# Changing a nanobody's interface with a YqcC-like protein

The target is a YqcC-like domain-containing protein from Kangiellaceae.

Target sequence: MSSIDWLTKYIEIFDRIEEHMLELELWSESHPGHHKLQSSMPFCVDTLQLEEWLQFVFLPKMREYVEEERLPPGPAQITPIAEETYKDQPELKSLIELLRKFDEISHLSHLH

Starting nanobody, numbered sequentially along the chain: EVQLVESGGGLVQAGGSLRLSCVASGITLSNNLMAWYRQPPGNERDWVATIVGSLTTYADSVKGRFTVSRDNAKNTLYLQMNSLEPEDTATYYCWDFLSNIWGQGTLVTVSS

The predicted pose of the binder on its target:
């Protein structure tokens, strides 16, 4: 599979993740604060929620790779964190499944 | 220039403990997705643990025995390994997802 084919798969999954986060009301209208993204504090006082990380760190950086026609780094393993974080929220299973598809794409694109 | 340097590996008897360190330079570790992987002799690199912000997840084979943590003030990622088994013998690597930088690894040998 060519690099263009992988980039297309990545673009599609990033769009689906954003769309689902909007539908699930996980997409914030406000920024969590610059210091939370670049924290120097001890790890227990200095957290992003997973949905904040997805919105403000993951998706922007992943889209930057694709815009530069570069494959995102991998192999990624985001699904276990999503499953643990959202284990008691069955409405979020569709988002977990999208992150599983991202992990699958990440692993397959890095086999070669 | 970005570097990740692992240390703390060595020879330990089964049932023992080790703490691995991964010191980053040229990049700030706070709130990034960081992971530990391991490569057993003659095998592929396997995922061990992931941290993003304060959230952590583990491979089933190490759950309850390994703990990943991050000290943002020291720009260091840790892996505390307890109740070590011979099957944990591997070269352990830290990895930064967004920059796709790997360390050179630190060897852990667990004798029976």
């Amino acid at each position: 599979m060519s690099s263009i084919d992988w980039l297309t798969k990545y673009i599609e999954i990033f769009d689906r993740i954003e769309e689902h986060m909007l539908e699930l009301e996980l997409w914030s209208e406000s920024h969590p604060g610059h210091h939370k993204l670049q924290s120097s504090m001890p790890f227990c006082v200095d957290t992003l929620q997973l949905e904040e990380w997805l919105q403000f760190v993951f998706l922007p950086k992943m889209r930057e790779y694709v815009e530069e026609e570069r494959l995102p780094p991998g192999p990624a393993q985001i699904t276990p964190i999503a499953e643990e974080t959202y284990k008691d929220q069955p409405e979020l299973k569709s988002l977990i499944e999208l992150l599983r598809k991202f992990d699958e794409i990440s692993h397959l694109s890095h086999l070669h | 220039e970005v570097q990740l340097v692992e240390s703390g590996g060595g020879l330990v008897q089964a049932g023992g403990s080790l703490r691995l360190s991964c010191v980053a330079s040229g990049i700030t570790l706070s709130n990034n997705l960081m992971a530990w992987y391991r490569q057993p002799p003659g095998n592929e690199r396997d995922w061990v643990a992931t941290i993003v912000g304060s959230l952590t997840t583990y491979a089933d084979s190490v759950k309850g025995r390994f703990t990943v943590s991050r000290d943002n003030a020291k720009n260091t990622l840790y892996l505390q390994m307890n109740s070590l088994e011979p099957e944990d013998t591997a070269t352990y690597y830290c990895w930064d997802f967004l920059s796709n930088i790997w360390g050179q690894g630190t060897l852990v040998t667990v004798s029976s």

All structures here are modelled, and each effect on binding comes from a computed interface score rather than a measurement.

## Candidate 1: T50F/W95M

In the starting nanobody, the first incumbent, T50 of CDR2 rests on target I81, and W95 of CDR3 covers target P73, G74 and A76. T50F/W95M is far inferior by the score and is discarded.

F50 meets target A76 and Q77, M95 only grazes P73, and the pose shifts, costing binder W47 and F97 some of their packing. Added bulk at 50 or the loss of the broad ring at 95 could be responsible.

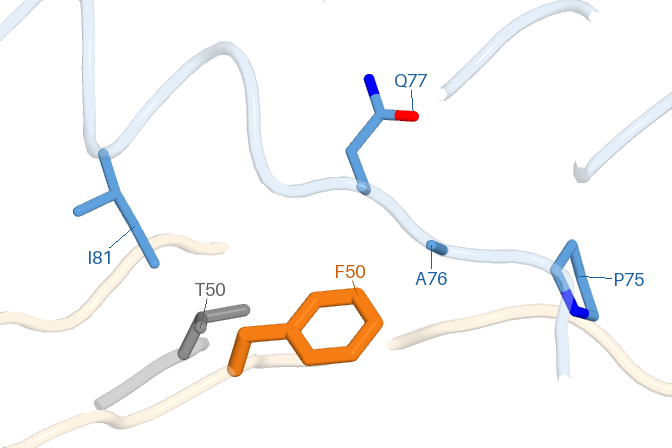
T50F near target P75, A76, Q77 and I81, with the old side chain gray, the new one orange and target residues blue. Here and below, any dashes link polar atoms that lie close in one sampled model; the description keeps to bonds found in a majority of the models.

## Candidate 2: S54R/N100E

These changes add charges at binder S54, which lies against target T47, and N100, which lies against target P73. The candidate is expected to be a much weaker binder, so the incumbent stays.

Both new side chains keep the same partners, while binder N31 loses target L48. So small a difference in contacts does not explain the size of the setback.

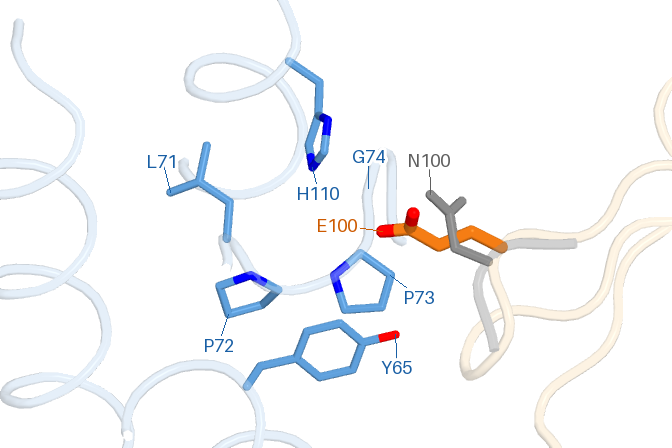
N100E with target Y65, P72, P73 and H110.

## Candidate 3: N31Y/I51T

N31 in the binder's CDR1 touches target L48 and makes a backbone hydrogen bond to target W53. Binder I51 has no steady partner. N31Y/I51T is predicted to be advantageous and becomes the incumbent.

Y31 keeps the hydrogen bond and settles against target V45 and V57, a nonpolar surface that plausibly suits a ring. T51 merely brushes target I81, but neighbouring binder T50 gains a hydrogen bond to the backbone of target Q77. Either change could supply the benefit.

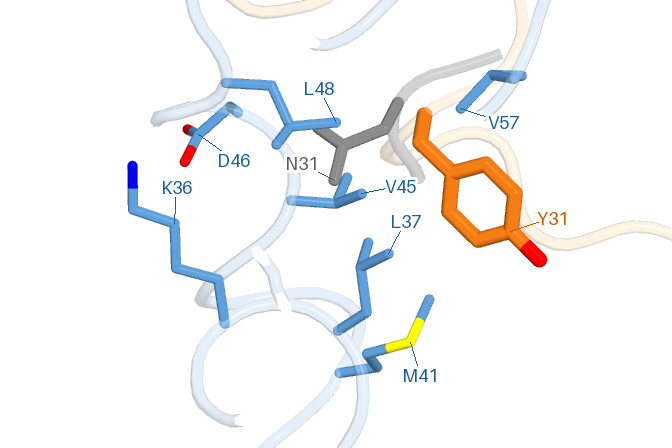
N31Y with target L37, V45, L48 and V57.

## Candidate 4: S54D/L55R

In the incumbent's CDR2, S54 hardly reaches target D46, and L55 leans on target I81. S54D/L55R is superior by the score, and both changes are carried forward.

D54 remains marginal. R55 lies along target Q49, L50 and I81 and hydrogen-bonds to the backbone of L48. Arginine can pack with its long stem while its tip donates a hydrogen bond, which may explain the gain, although its effect is not separated from that of D54.

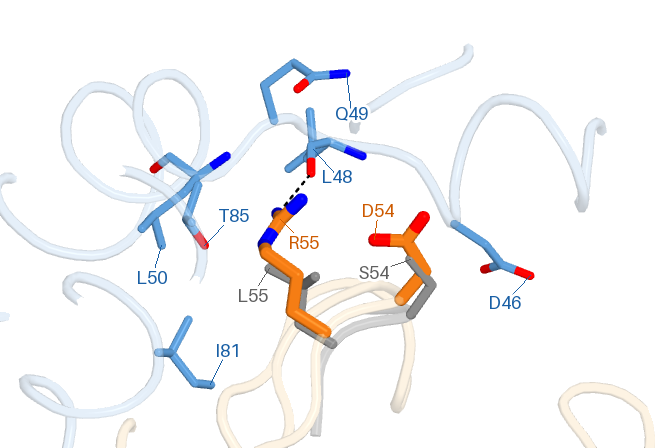
L55R and S54D with target D46, L48, Q49, L50 and I81.

## Candidate 5: W95I/F97V

Binder W95 spans the target loop from P73 to A76, and F97 sits among target W53, F58, M62, P73, A76, I78 and F102. Replacing both with smaller, branched residues is predicted to be severely damaging, and the incumbent stands.

No reliable pose emerges, so the new contacts are unknown. Isoleucine and valine together probably fill too little of the space that the two aromatic residues occupy.

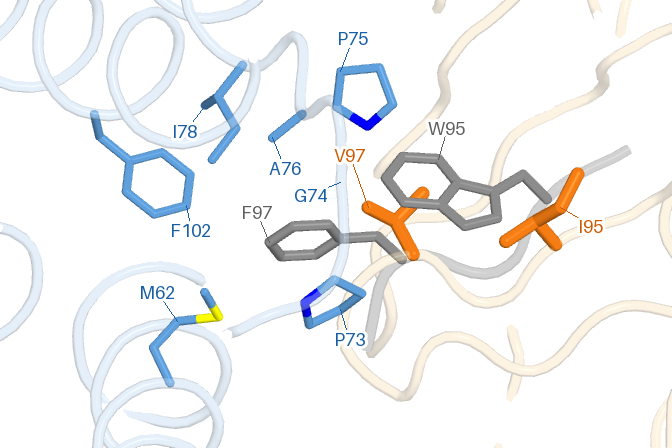
F97V and W95I with target M62, P73, P75, I78 and F102.

## Candidate 6: Y31W/R55W

Tryptophan replaces binder Y31, which touches target V45 and bonds through its backbone to W53, and binder R55, which contacts target L48, Q49, L50 and I81. The pair is expected to hurt badly and is dropped.

The nanobody cannot be placed with confidence. Tryptophan lacks arginine's flexible reach and may be too bulky at either site.

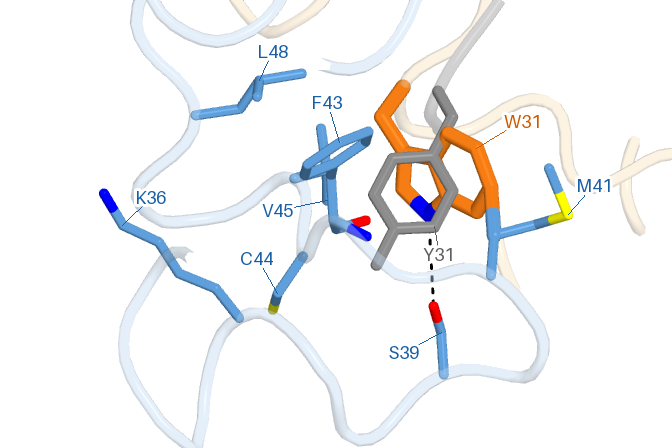
Y31W with target M41, F43, V45 and L48.

## Candidate 7: Y31D/T57I

Here binder Y31, next to target V45 and W53, becomes aspartate, and T57, resting on target P80 and I81, becomes isoleucine. By the score, the result is far inferior to the incumbent.

D31 only skims target L37, W53 and V57. I57 keeps the old partners and adds target E84, while binder L33 loses target I78. Looser CDR1 packing may contribute, as may losing the hydroxyl at 57.

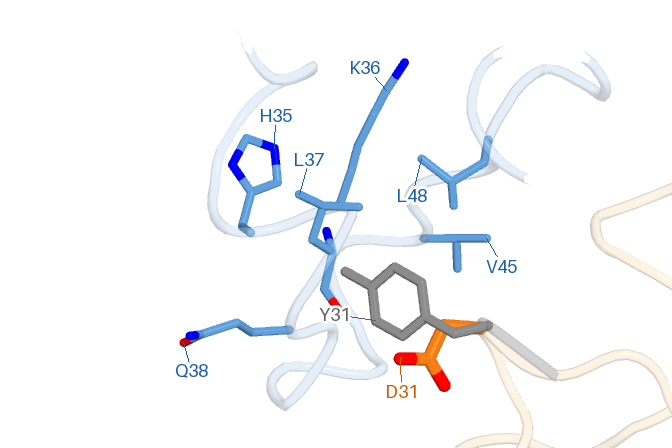
Y31D with target K36, L37, V45 and L48.

## Candidate 8: Y31N/R55E

Binder Y31 gives up its ring beside target V45 for the original asparagine, and R55, bonded to the backbone of target L48, reverses charge. A much weaker binder is expected, and neither change is kept.

There is no trustworthy pose to inspect. Since earlier designs dock with N31, suspicion falls on glutamate, whose charged side chain cannot donate a hydrogen bond to a backbone carbonyl.

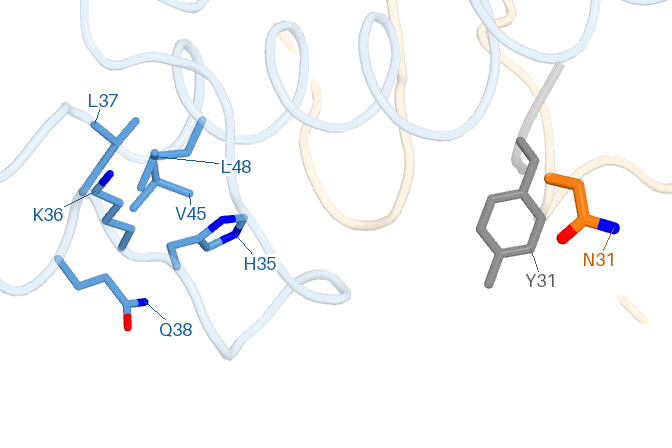
Y31N with target K36, L37, V45 and L48.

## Candidate 9: T57L/F97Y

Leucine replaces binder T57 on target P80 and I81, and F97 gains a hydroxyl in the pocket lined by target W53, F58, M62 and F102. The changes are predicted to be highly damaging and are set aside.

L57 keeps the same partners. Y97 hydrogen-bonds to the backbone of target P73 but loses W53, F58, I78 and F102, and binder L33, Y37 and W47 also lose contacts. The hydroxyl may keep the ring from seating in this nonpolar pocket, a cost that a new hydrogen bond need not repay.

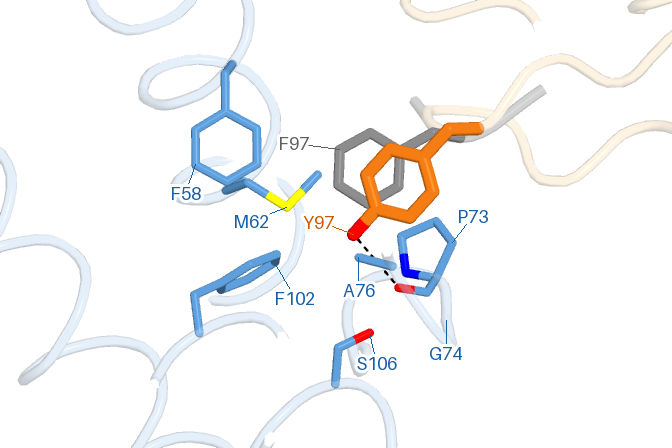
F97Y with target F58, M62, P73 and F102.

## Candidate 10: Y31D/F97L

Aspartate takes the place of binder Y31 beside target V45 and W53, and leucine that of F97 in the nonpolar pocket. This combination is predicted to be tolerated, scoring about level with the incumbent, which stays.

L97 still reaches target W53, F58 and P73, whereas D31 makes only glancing contacts. Target P75 trades binder W95 for binder W102, and binder R55 loses its hydrogen bond. Leucine apparently preserves enough hydrophobic packing, and D31 is not always costly.

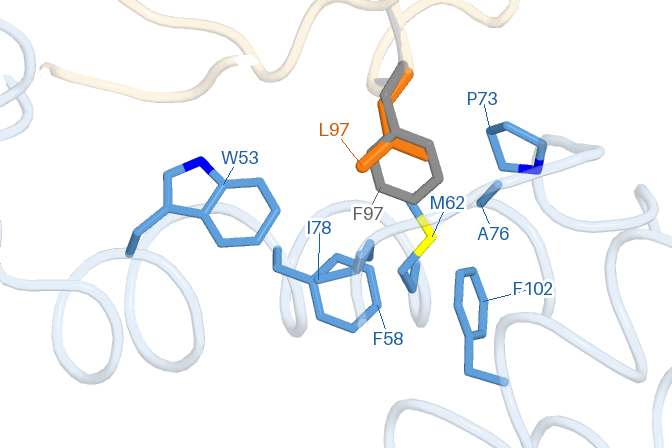
F97L with target W53, F58, M62, P73 and F102.

## Candidate 11: Y31D/T57K

The same change at binder Y31, by target V45, is now paired with lysine at T57, by target P80 and I81. This candidate is far inferior by the score and is rejected.

Its pose is uncertain. Given candidate 10, a long, charged residue on the nonpolar P80 and I81 surface is a plausible cause, though T57K is not tested alone.

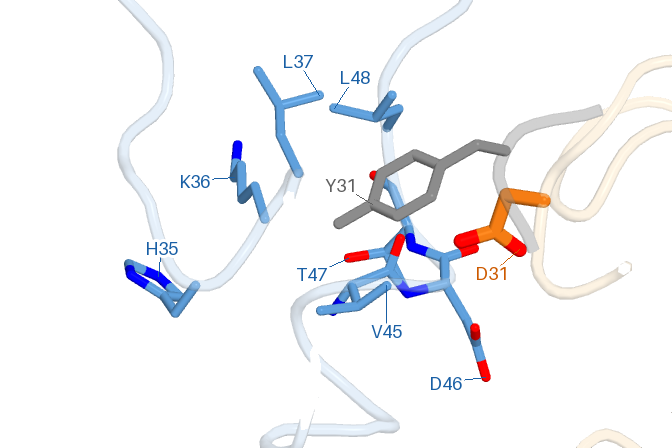
Y31D, laid onto the earlier design's pose, with target L37, V45, D46 and L48.

## Candidate 12: Y31D/F97Y

Binder Y31, against target V45, again becomes aspartate, while F97, against target F58, M62 and F102, becomes tyrosine. Together they are expected to hurt greatly, leaving the incumbent in place.

Modelling finds no dependable pose. This candidate differs from candidate 10 only at 97, so in this background leucine is much preferred to tyrosine. The pocket seems to value a nonpolar side chain above an aromatic one.

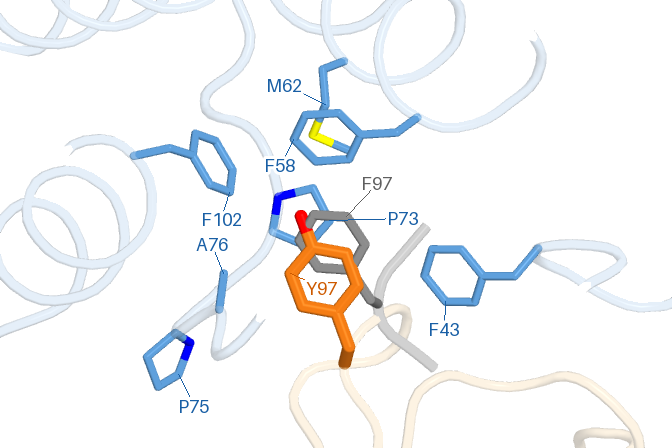
F97Y with target F43, F58, M62, P73 and F102.

## Candidate 13: L33I

L33 in the binder's CDR1 nestles against target W53 and I78. Exchanging it for its isomer is predicted to be strongly damaging, so leucine stays.

I33 has the same partners, but binder Y31 loses target V45, and R55 loses its bond to target L48. Branching nearer the backbone may alter how the surrounding loops sit.

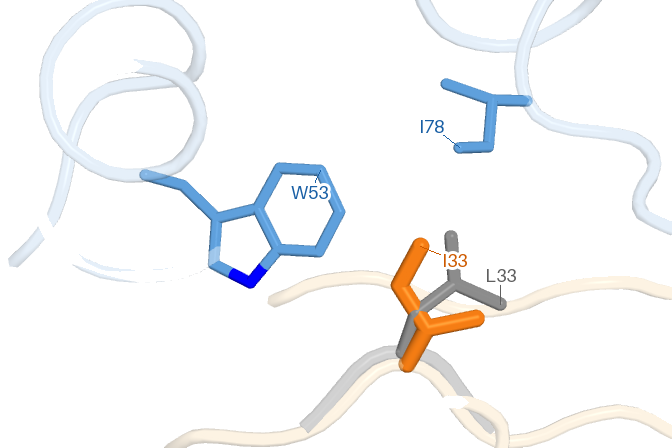
L33I with target W53 and I78.

## Candidate 14: T50Q

Binder T50 hydrogen-bonds to the backbone of target Q77 and touches I81. With glutamine here, the nanobody is expected to be a far weaker binder, and the change is dropped.

Q50 keeps those interactions and adds packing against Q77, yet binder Y31, L33 and W95 lose target V45, I78 and P73, respectively. The longer side chain may satisfy its own neighbours while nudging the wider interface apart.

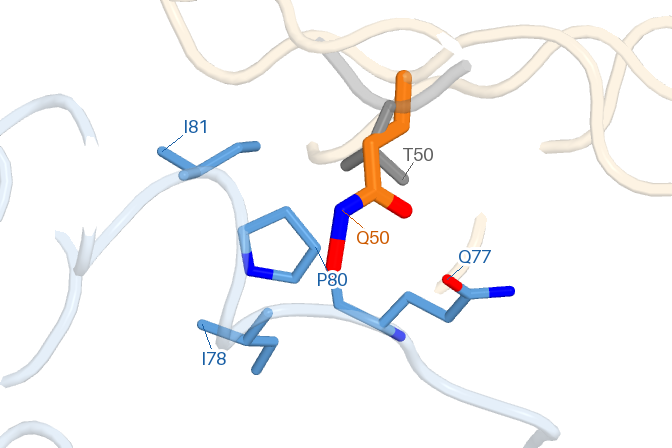
T50Q with target Q77, I78, P80 and I81.

## Candidate 15: Y31D/L33F

Both changes fall in the binder's CDR1, where Y31 contacts target V45 and W53, and L33 contacts target W53 and I78. The score puts this candidate far below the incumbent.

D31 retains only the backbone hydrogen bond to W53. F33 keeps leucine's partners, but binder F97 loses target I78, suggesting that the larger ring disturbs the fit around their shared contact.

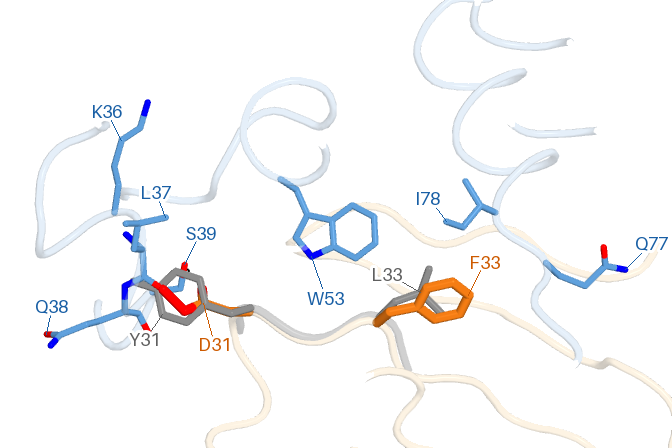
Y31D and L33F with target L37, W53, Q77 and I78.

## Candidate 16: T50V/T51L

Two binder threonines turn nonpolar: T50, which bonds to the backbone of target Q77 and rests on I81, and T51, which scarcely meets I81. The predicted damage is large, and both threonines remain.

No convincing pose is found. Valine resembles threonine in shape but lacks its hydroxyl, so losing the Q77 bond is a reasonable explanation. L51 could also disturb CDR2.

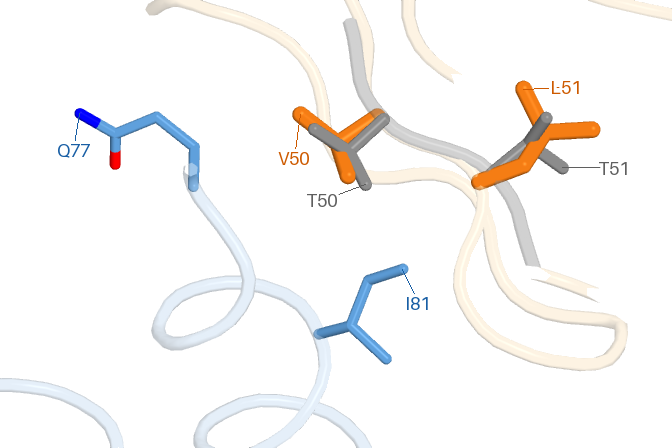
T50V and T51L, laid onto the earlier design's pose, with target Q77 and I81.

## Candidate 17: V52L

V52 in the binder's CDR2 touches target W53 and I81. Lengthening it to leucine is expected to help, and this candidate becomes the incumbent.

L52 packs against W53 alone, so the contacts do not by themselves explain the gain. Leucine's extra reach may give a better fit against the tryptophan ring.

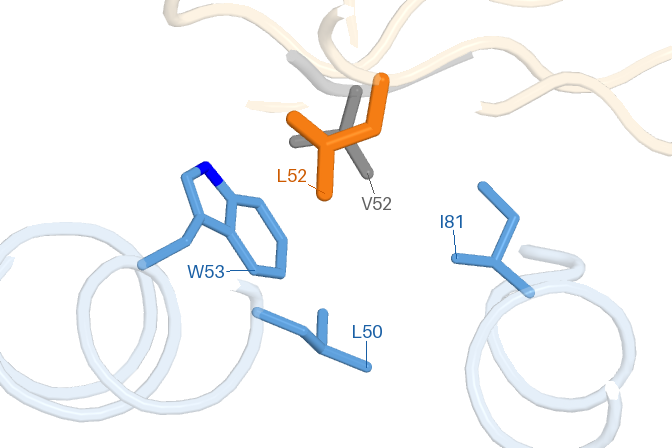
V52L with target L50, W53 and I81.

## Candidate 18: L33F/L52N

Phenylalanine replaces binder L33 on target W53 and I78, and asparagine replaces L52 on target W53. The pair is far inferior by the score and is not adopted.

F33 spreads onto target L50 and I81 as well, N52 touches I81 instead of W53, and binder R55 and L98 switch partners. Crowding at 33 or a polar amide in nonpolar surroundings at 52 could account for the loss.

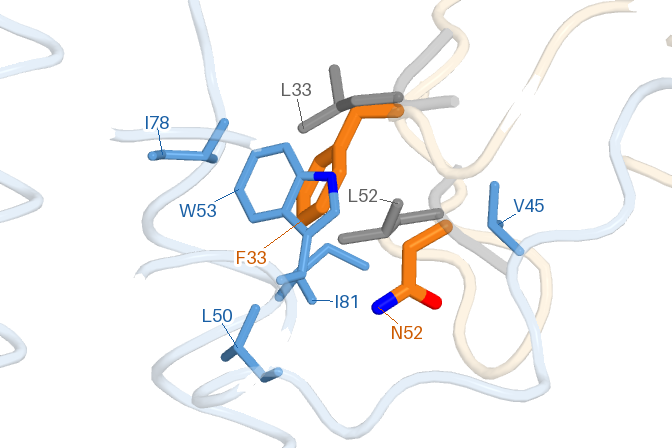
L33F and L52N with target L50, W53, I78 and I81.

## The final design: N31Y/I51T/V52L/S54D/L55R

Candidate 17 is the best design overall. Its interface is modelled with confidence, and it is expected to be a much stronger binder than the starting nanobody.

Final sequence: EVQLVESGGGLVQAGGSLRLSCVASGITLSYNLMAWYRQPPGNERDWVATTLGDRTTYADSVKGRFTVSRDNAKNTLYLQMNSLEPEDTATYYCWDFLSNIWGQGTLVTVSS

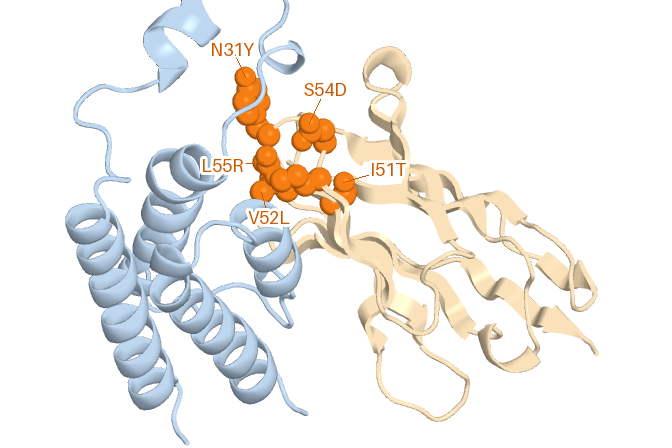
The whole final complex, with the target pale blue, the binder pale orange and side chains that differ from the start as orange spheres.

## What this target wants from a binder

The predictions favor a closely fitted nonpolar core around target W53 and I78. Binder position 97 suits phenylalanine, with leucine tolerated alongside D31, and leucine is preferred at both 33 and 52. Binder W95 covers the target loop from P73 to A76, while framework Y37 and W47 hold target P75, Q77 and P80, and binder L98 meets target V57, K61 and Y65. Those last three binder positions are untested.

Around this core, the favored design bonds to the target's backbone through a compact threonine at 50 and a long arginine at 55, and keeps threonine at 57 against target P80 and I81. Binder Y31, which finally rests on target L48, arrives together with T51, as R55 does with D54, so their benefits belong to the pairs.

The predictions argue against isoleucine at 33, glutamine at 50 and tyrosine at 97. Paired changes also caution, less directly, against rings at 33 or 50, larger residues at 57, replacing R55, and shrinking 95 and 97 together. A new local contact seems to be worth little when it unseats the rest of the interface.